Mutations in a minibinder directed at a Pseudovibrio PAS domain-containing protein

The site on this PAS domain-containing protein from Pseudovibrio posed a problem of mixed chemistry. Hydrophobic side chains lay among charged and polar groups, so a binder had to cover the former without stranding the latter away from water or hydrogen-bonding partners. All structures and outcomes were computed, and none was confirmed by experiment.

Target sequence, possibly a single domain: MREYTERRPATPLNLEKLSTTGAQLLHIWDTSNGRLSHRFIEYARKLLLMAPPACPADSPEILMIGHDSFAKHAFGEDWALQPTKARSAMPPTYRRLVASSYWKAFQSNRPVFEVIGANLRCQNDYREYCRLILPVQSRAGIYQLVVFTKETYN

Starting 70-residue binder: SLVEKMREFKNAPDVNEKKVKEFVKEVASDEEELKELEKIGLKELKESKSKLKIVGVLEPFILKRRIDLS

Predicted structure:
Amino acid sequence: MREYTERRPATPLNLEKLSTTGAQLLHIWDTSNGRLSHRFIEYARKLLLMAPPACPADSPEILMIGHDSFAKHAFGEDWALQPTKARSAMPPTYRRLVASSYWKAFQSNRPVFEVIGANLRCQNDYREYCRLILPVQSRAGIYQLVVFTKETYN
Amino acid sequence: SLVEKMREFKNAPDVNEKKVKEFVKEVASDEEELKELEKIGLKELKESKSKLKIVGVLEPFILKRRIDLS
């Protein structure tokens, strides 16, 4: 199956088609003016929290991996325990395919929404999923990314 | 720090009641929350003996603590 990424407008309508949770996260981001809000806590088990990318090709450090996240289930418990080691073992084609969106979100300071079809761990592990990347800033001015993923079955 | 304590907990070769209590002490914001988090963490330890699942049930509190400290 073809590997692809497709950016889509990060709107409530587009997100709600794929996930009510995604639409709620976008709403929290918008009404919190891009701040790392306590309102995200309700969704902590479904989210990843990441450092900002250092450059356009960077897949940033993962600070927290939600227990119920698609990423944890897709890449397994080893990834959740040692995300840097498991991430560096990901196919280079996959890492390159998904890396630019972290930079886009950070640089633009706007949400990035996309649908992805890719082989995640090996050539026979093709998955389709959506990803919402929310650039956030803490009260002290520290930049981070809130990342939500959900498998699609279209 | 909380980040260092999370790494130590995840990387430890085993998990026991002492390690769970030490971990939740870094997550809790006060003594009342500490008592609640010990209960939650020790219950999960008894049920699964899984470090990943223990972190999982604590994730809302971990995120809250990270937000409060940042």

The starting binder met the target mainly through its fourth helix, with support from its first. Each mutant was made from the running best and compared with it.

1. The binder mutation p.Leu52Val was predicted to be harmless, with about the same affinity. In the fourth helix, Leu52 had rested against target Lys72, Glu77, Ala80 and Leu81, whereas the shorter valine reached only Glu77 and Leu81. The lost contacts apparently contributed little. The starting design remained the running best.

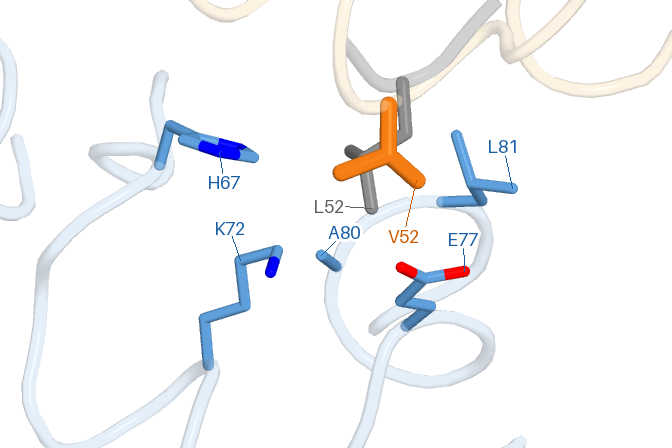
Binder p.Leu52Val, with the old side chain in gray, the new one in orange, and target His67, Lys72, Glu77, Ala80 and Leu81 in blue. These views use one predicted model apiece and draw its polar contacts as dashes; the text counts only contacts that most of the models share.

2. With p.Pro60Val, predicted affinity was far lower. Pro60, within the fourth helix, had lain against target Arg45, and the mutant could not be placed reliably on the target. The proline ring may have set a local helix shape that valine could not reproduce.

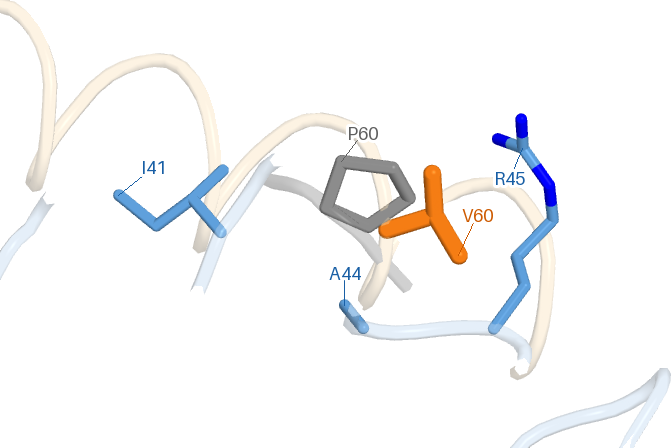
Binder p.Pro60Val, overlaid on the earlier pose, near target Ile41, Ala44 and Arg45.

3. The mutation p.Glu59Tyr was predicted to be very harmful. Glu59 had contacted target loop residues Gly66 and His67 and hydrogen-bonded to the His67 backbone. No dependable complex emerged with tyrosine, suggesting that a bulky ring was a poor substitute for a carboxylate beside this loop.

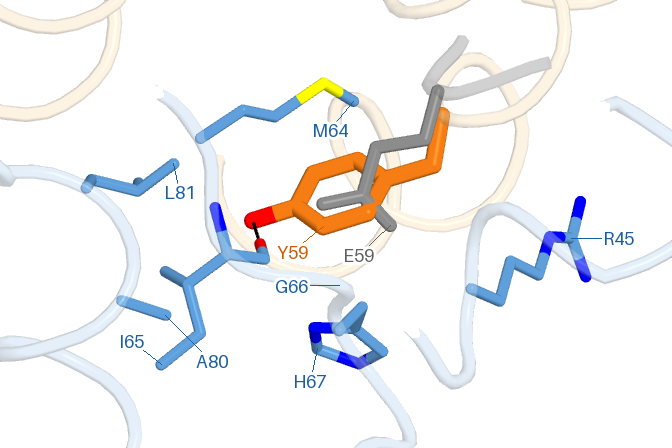
Binder p.Glu59Tyr beside target Arg45, Gly66 and His67.

4. Combining p.Leu52Trp and p.Lys64Leu gave much lower predicted affinity. Leu52 had occupied the patch around target Leu81, and Lys64 had leaned on target Ile41, but the mutant's binding mode was uncertain. Either crowding by tryptophan or removal of the lysine could have been responsible.

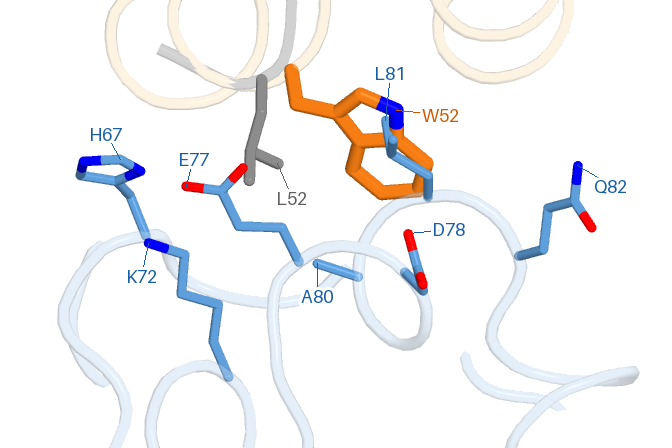
Binder p.Leu52Trp, overlaid on the earlier pose, among target Lys72, Glu77, Ala80 and Leu81.

5. For p.Ile67Asn, predicted affinity was sharply lower. Ile67, late in the fourth helix, had nestled against target Leu36, His38 and Ile41, and no convincing arrangement was found without it. Asparagine, similar in size but polar, was probably unsuited to this largely hydrophobic patch.

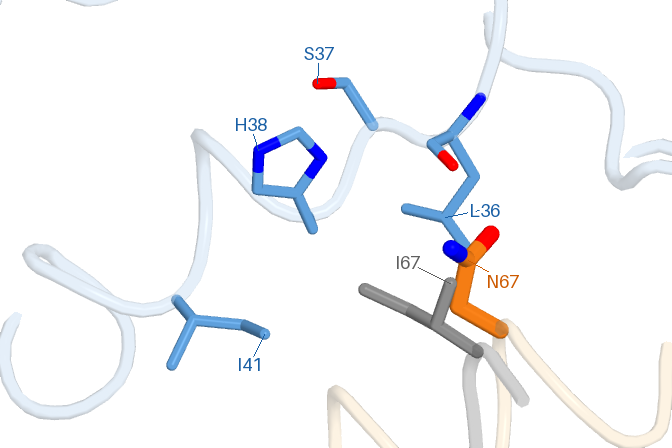
Binder p.Ile67Asn facing target Leu36, Ser37, His38 and Ile41.

6. Together, p.Pro60Met and p.Arg66Phe were predicted to be severely harmful. Pro60 had met target Arg45, while Arg66 had only grazed target Leu49 and Leu63. The mutant had no well-defined placement. Losing proline may have been enough, as in mutant 2, so phenylalanine could not be judged separately.

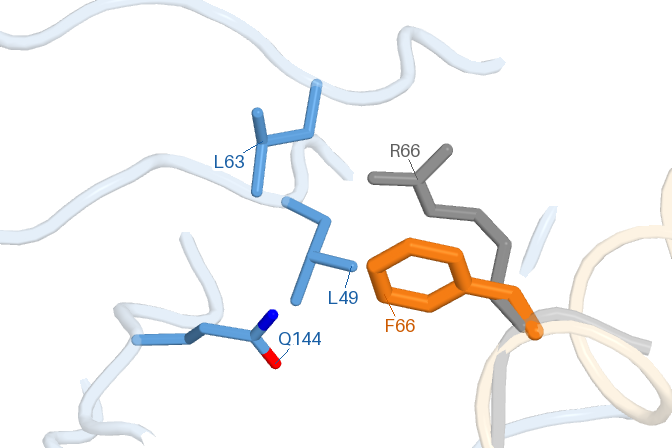
Binder p.Arg66Phe near target Leu49, Leu63 and Gln144.

7. With p.Asn11Gln, predicted affinity was higher, and this mutant became the running best. In the first helix, Asn11 had brushed target Gln82, and the longer glutamine lightly touched both Leu81 and Gln82. Elsewhere, binder Glu59 gained contact with target Arg45. A subtle shift bringing these opposite charges together may have mattered more than glutamine's own marginal contacts.

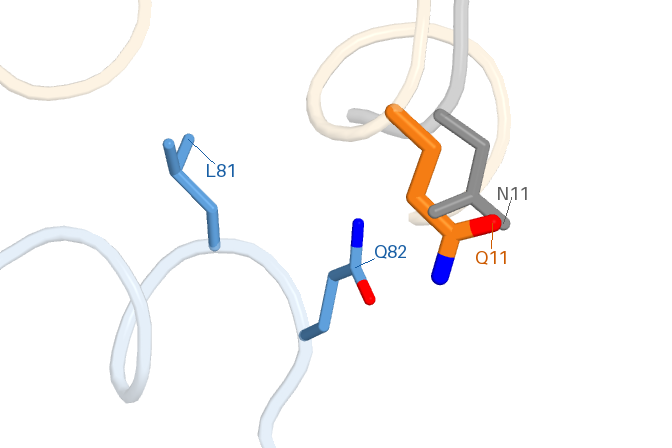
Binder p.Asn11Gln beside target Leu81 and Gln82.

8. The mutation p.Lys64Ile gave far lower predicted affinity. Lys64 had lain against target Ile41, yet a hydrophobic replacement left the complex unresolved. That contact alone did not explain the loss, although lysine's charge, flexibility or compatibility with a helix might have been needed.

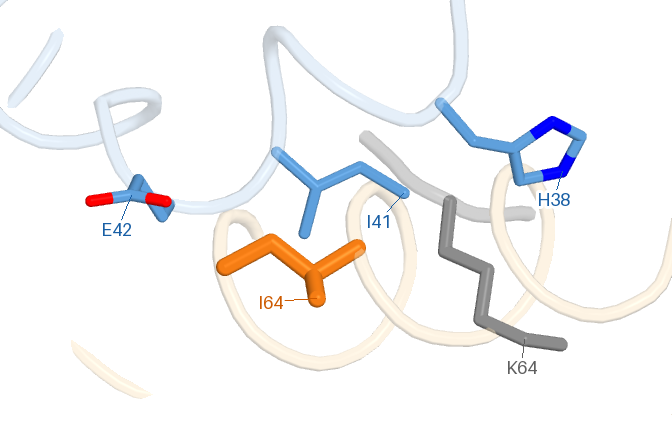
Binder p.Lys64Ile, overlaid on the earlier pose, near target His38, Ile41 and Glu42.

9. Introducing p.Pro60Gln was predicted to be highly harmful. Proline had touched target Arg45, while glutamine yielded no trustworthy bound structure. Polar and nonpolar replacements had now fared alike, pointing to a need for proline's geometry.

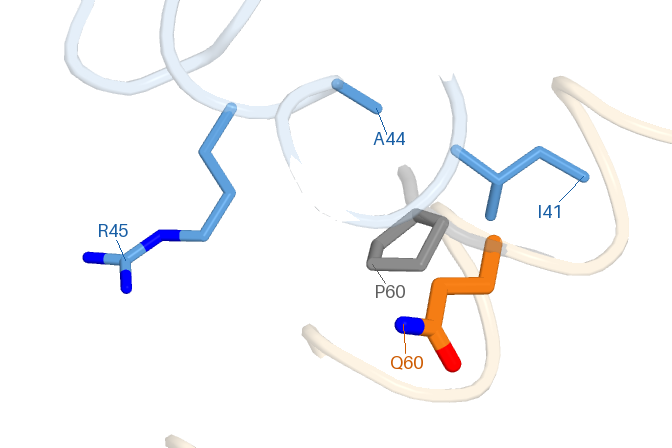
Binder p.Pro60Gln facing target Ile41, Ala44 and Arg45.

10. The double mutant p.Glu59Tyr with p.Arg66Ser had much lower predicted affinity. Glu59 had engaged target Arg45, Gly66 and His67, and Arg66 had rested on target Leu49. The new contacts could not be assigned reliably. Tyrosine alone had been very harmful in the prediction for mutant 3, and serine evidently did not rescue it.

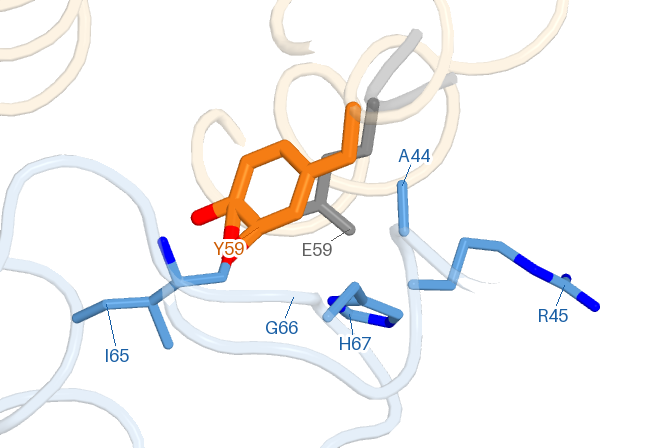
Binder p.Glu59Tyr among target Ala44, Arg45, Gly66 and His67.

11. The charge reversal p.Lys64Glu was predicted to be very harmful. Lysine's contact with target Ile41 gave way to an uncertain binding mode. Since glutamate and isoleucine both removed a long, positively charged side chain, that feature probably mattered, although Lys64 had shown no salt bridge to the target.

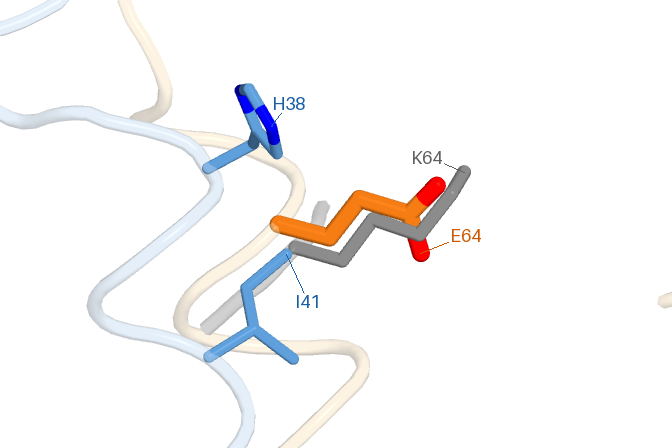
Binder p.Lys64Glu beside target His38 and Ile41.

12. For p.Glu59Lys, predicted affinity was lower. Lysine exchanged the hydrogen bond to the target's His67 backbone for one to the Ile65 backbone, and lay against target Ala44, Arg45 and Met64. Binder Pro60 moved from target Arg45 to Ala44, and binder Leu52 traded target Ala80 for His67. The interface thus rearranged, but a positive charge beside Arg45 was plausibly costly.

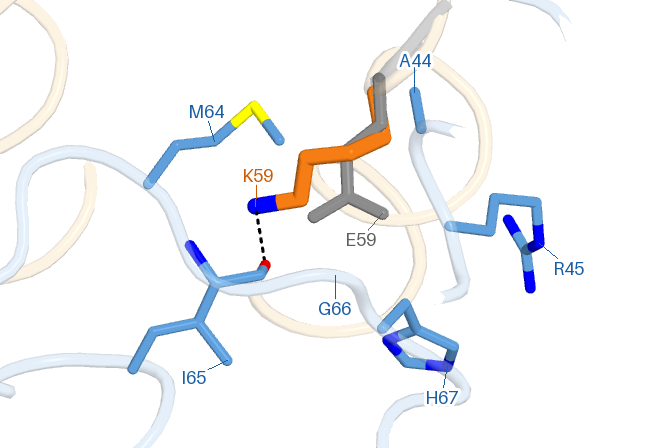
Binder p.Glu59Lys among target Ala44, Arg45, Met64, Ile65 and His67.

13. With p.Lys51Trp, predicted affinity was far lower. Lys51 had made no consistent target contact, and tryptophan only skimmed target Leu81. Meanwhile, target Ala80 lost both its backbone hydrogen bond from binder Lys10 and its contact with binder Leu52. The large ring seemed to disturb neighbouring interactions while adding little itself.

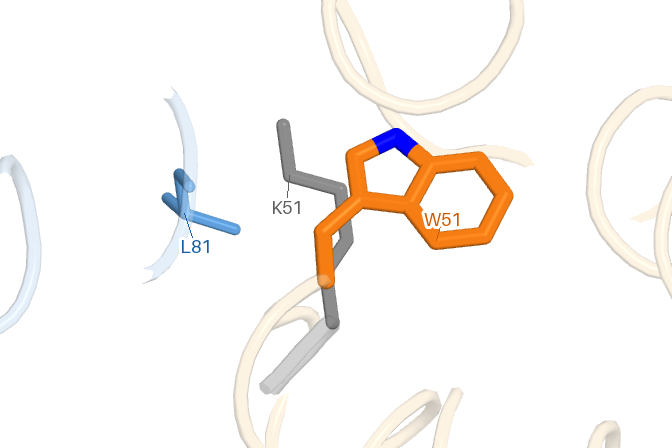
Binder p.Lys51Trp near target Leu81.

14. The pair p.Leu52Tyr and p.Lys53Arg was predicted to be strongly harmful. Tyrosine contacted target His67, Lys72 and Glu77, but lacked leucine's contacts with Ala80 and Leu81 and its backbone hydrogen bond to His67. Arginine, like lysine, only brushed His67. Binder Glu59 lost target Arg45, although the backbone of binder Ser70 gained a hydrogen bond to target Ser138. Tyrosine's displacement seemed the likelier cause, but neither mutation was tested alone.

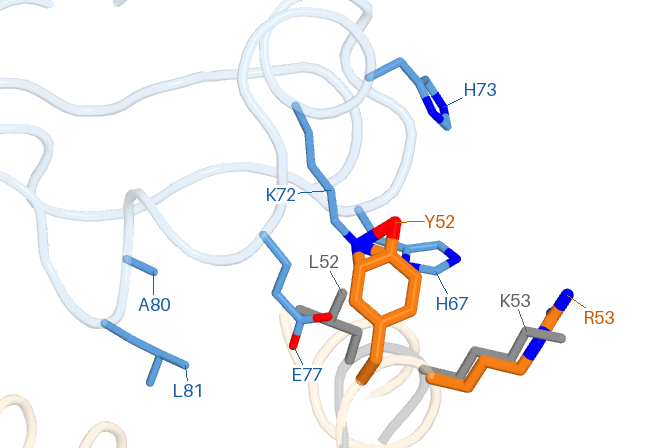
Binder p.Leu52Tyr and p.Lys53Arg near target His67, Lys72, Glu77, Ala80 and Leu81.

15. Together, p.Glu59Asp and p.Ser70Asn were predicted to be helpful, and both entered the running best. Aspartate kept the hydrogen bond to the target's His67 backbone and sat against target Ala44 and Arg45. At the binder's C terminus, where serine had made only glancing contacts, Asn70 lay against target Ile142, and its backbone hydrogen-bonded to target Ser138 and the Ala140 backbone. The shorter acid, a better-anchored terminus or both could have accounted for the gain.

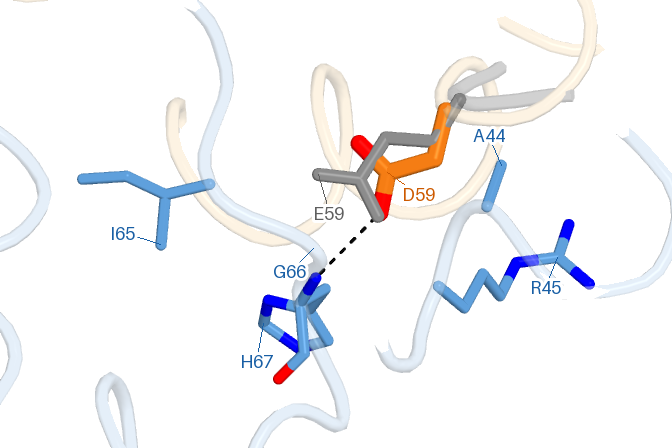
Binder p.Glu59Asp beside target Ala44, Arg45, Gly66 and His67.

16. The mutation p.Arg66Leu gave higher predicted affinity and was carried forward. Arginine had contacted target Leu49 and Leu63, whereas leucine met target Leu49 and Met64. Binder Val3 also reached target Leu63, and binder Arg7 regained the salt bridge to target Glu61 seen in the starting design. Replacing a long, charged side chain at this hydrophobic patch probably let the first helix settle closer.

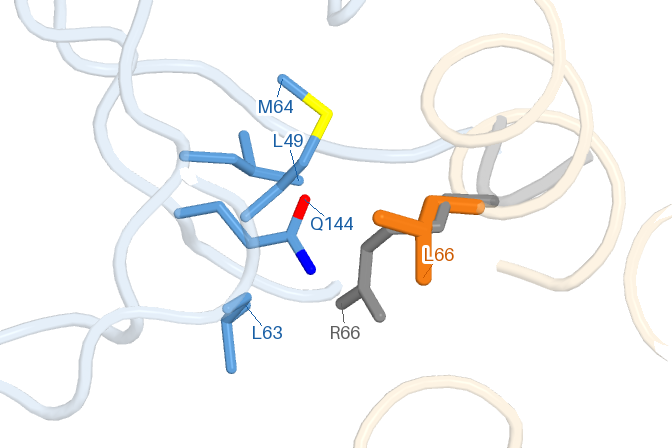
Binder p.Arg66Leu facing target Leu49, Leu63, Met64 and Gln144.

17. Combining p.Leu52Phe and p.Val55Ile made predicted affinity much lower. Phenylalanine retained leucine's contacts with target His67, Glu77, Ala80 and Leu81 and added Lys72, while neither residue at binder position 55 touched the target consistently. However, binder Gln11 lost target Gln82, and binder Pro60 lost target Arg45. Extra bulk from either mutation may have shifted the binder.

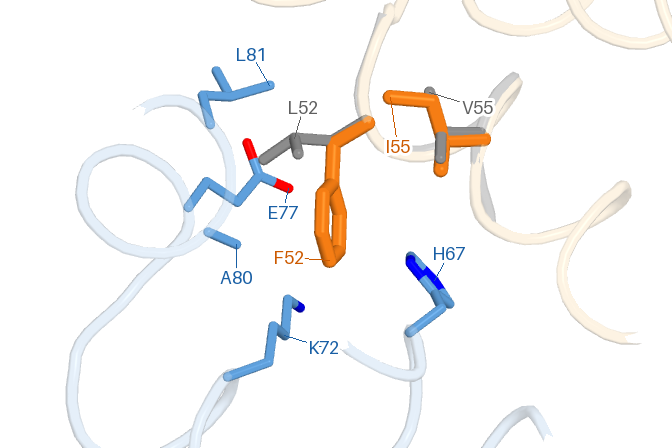
Binder p.Leu52Phe and p.Val55Ile with target His67, Lys72, Glu77, Ala80 and Leu81.

The best design overall was mutant 16, carrying p.Asn11Gln, p.Glu59Asp, p.Arg66Leu and p.Ser70Asn. Its predicted affinity was far higher than that of the starting design, and its interface was modelled with confidence.

Final binder sequence: SLVEKMREFKQAPDVNEKKVKEFVKEVASDEEELKELEKIGLKELKESKSKLKIVGVLDPFILKRLIDLN

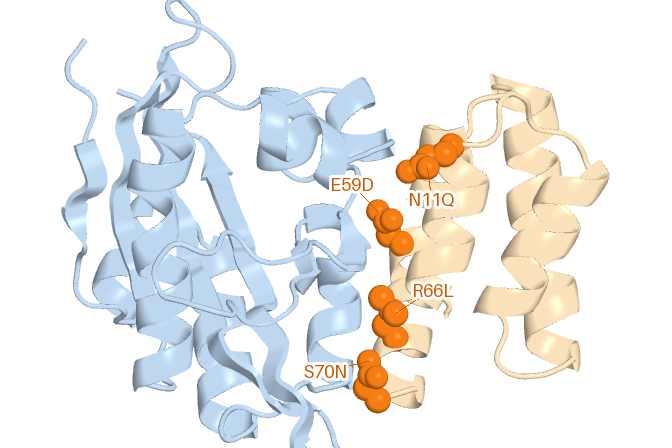
The final complex, with the target in pale blue, the binder in pale orange, and side chains differing from the start as orange spheres.

The predictions favored a fourth helix with an aliphatic face. Binder Leu63 covered target Phe40, Ile41, Ala44 and Met64, and binder Ile62 also met Met64, although neither position was varied. Binder Leu66 suited target Leu49 and Met64, while binder Ile67 suited target Leu36, His38 and Ile41. At binder position 52, leucine or valine sufficed beside target Leu81.

Around this face, the predictions favored an acid at binder position 59, near target Arg45 and the His67 backbone, together with proline at 60 and lysine at 64. Binder Val3, Arg7, Lys10 and Gln11 added contacts from the first helix, and binder Asp68 and Asn70 supplied hydrogen bonds near the C terminus. The predictions argued against replacing binder Pro60 or Lys64, and against tyrosine or lysine at 59, asparagine at 67 and tryptophan at 51. Aromatic residues at 52 also appeared unfavorable, although each was tested only alongside another mutation.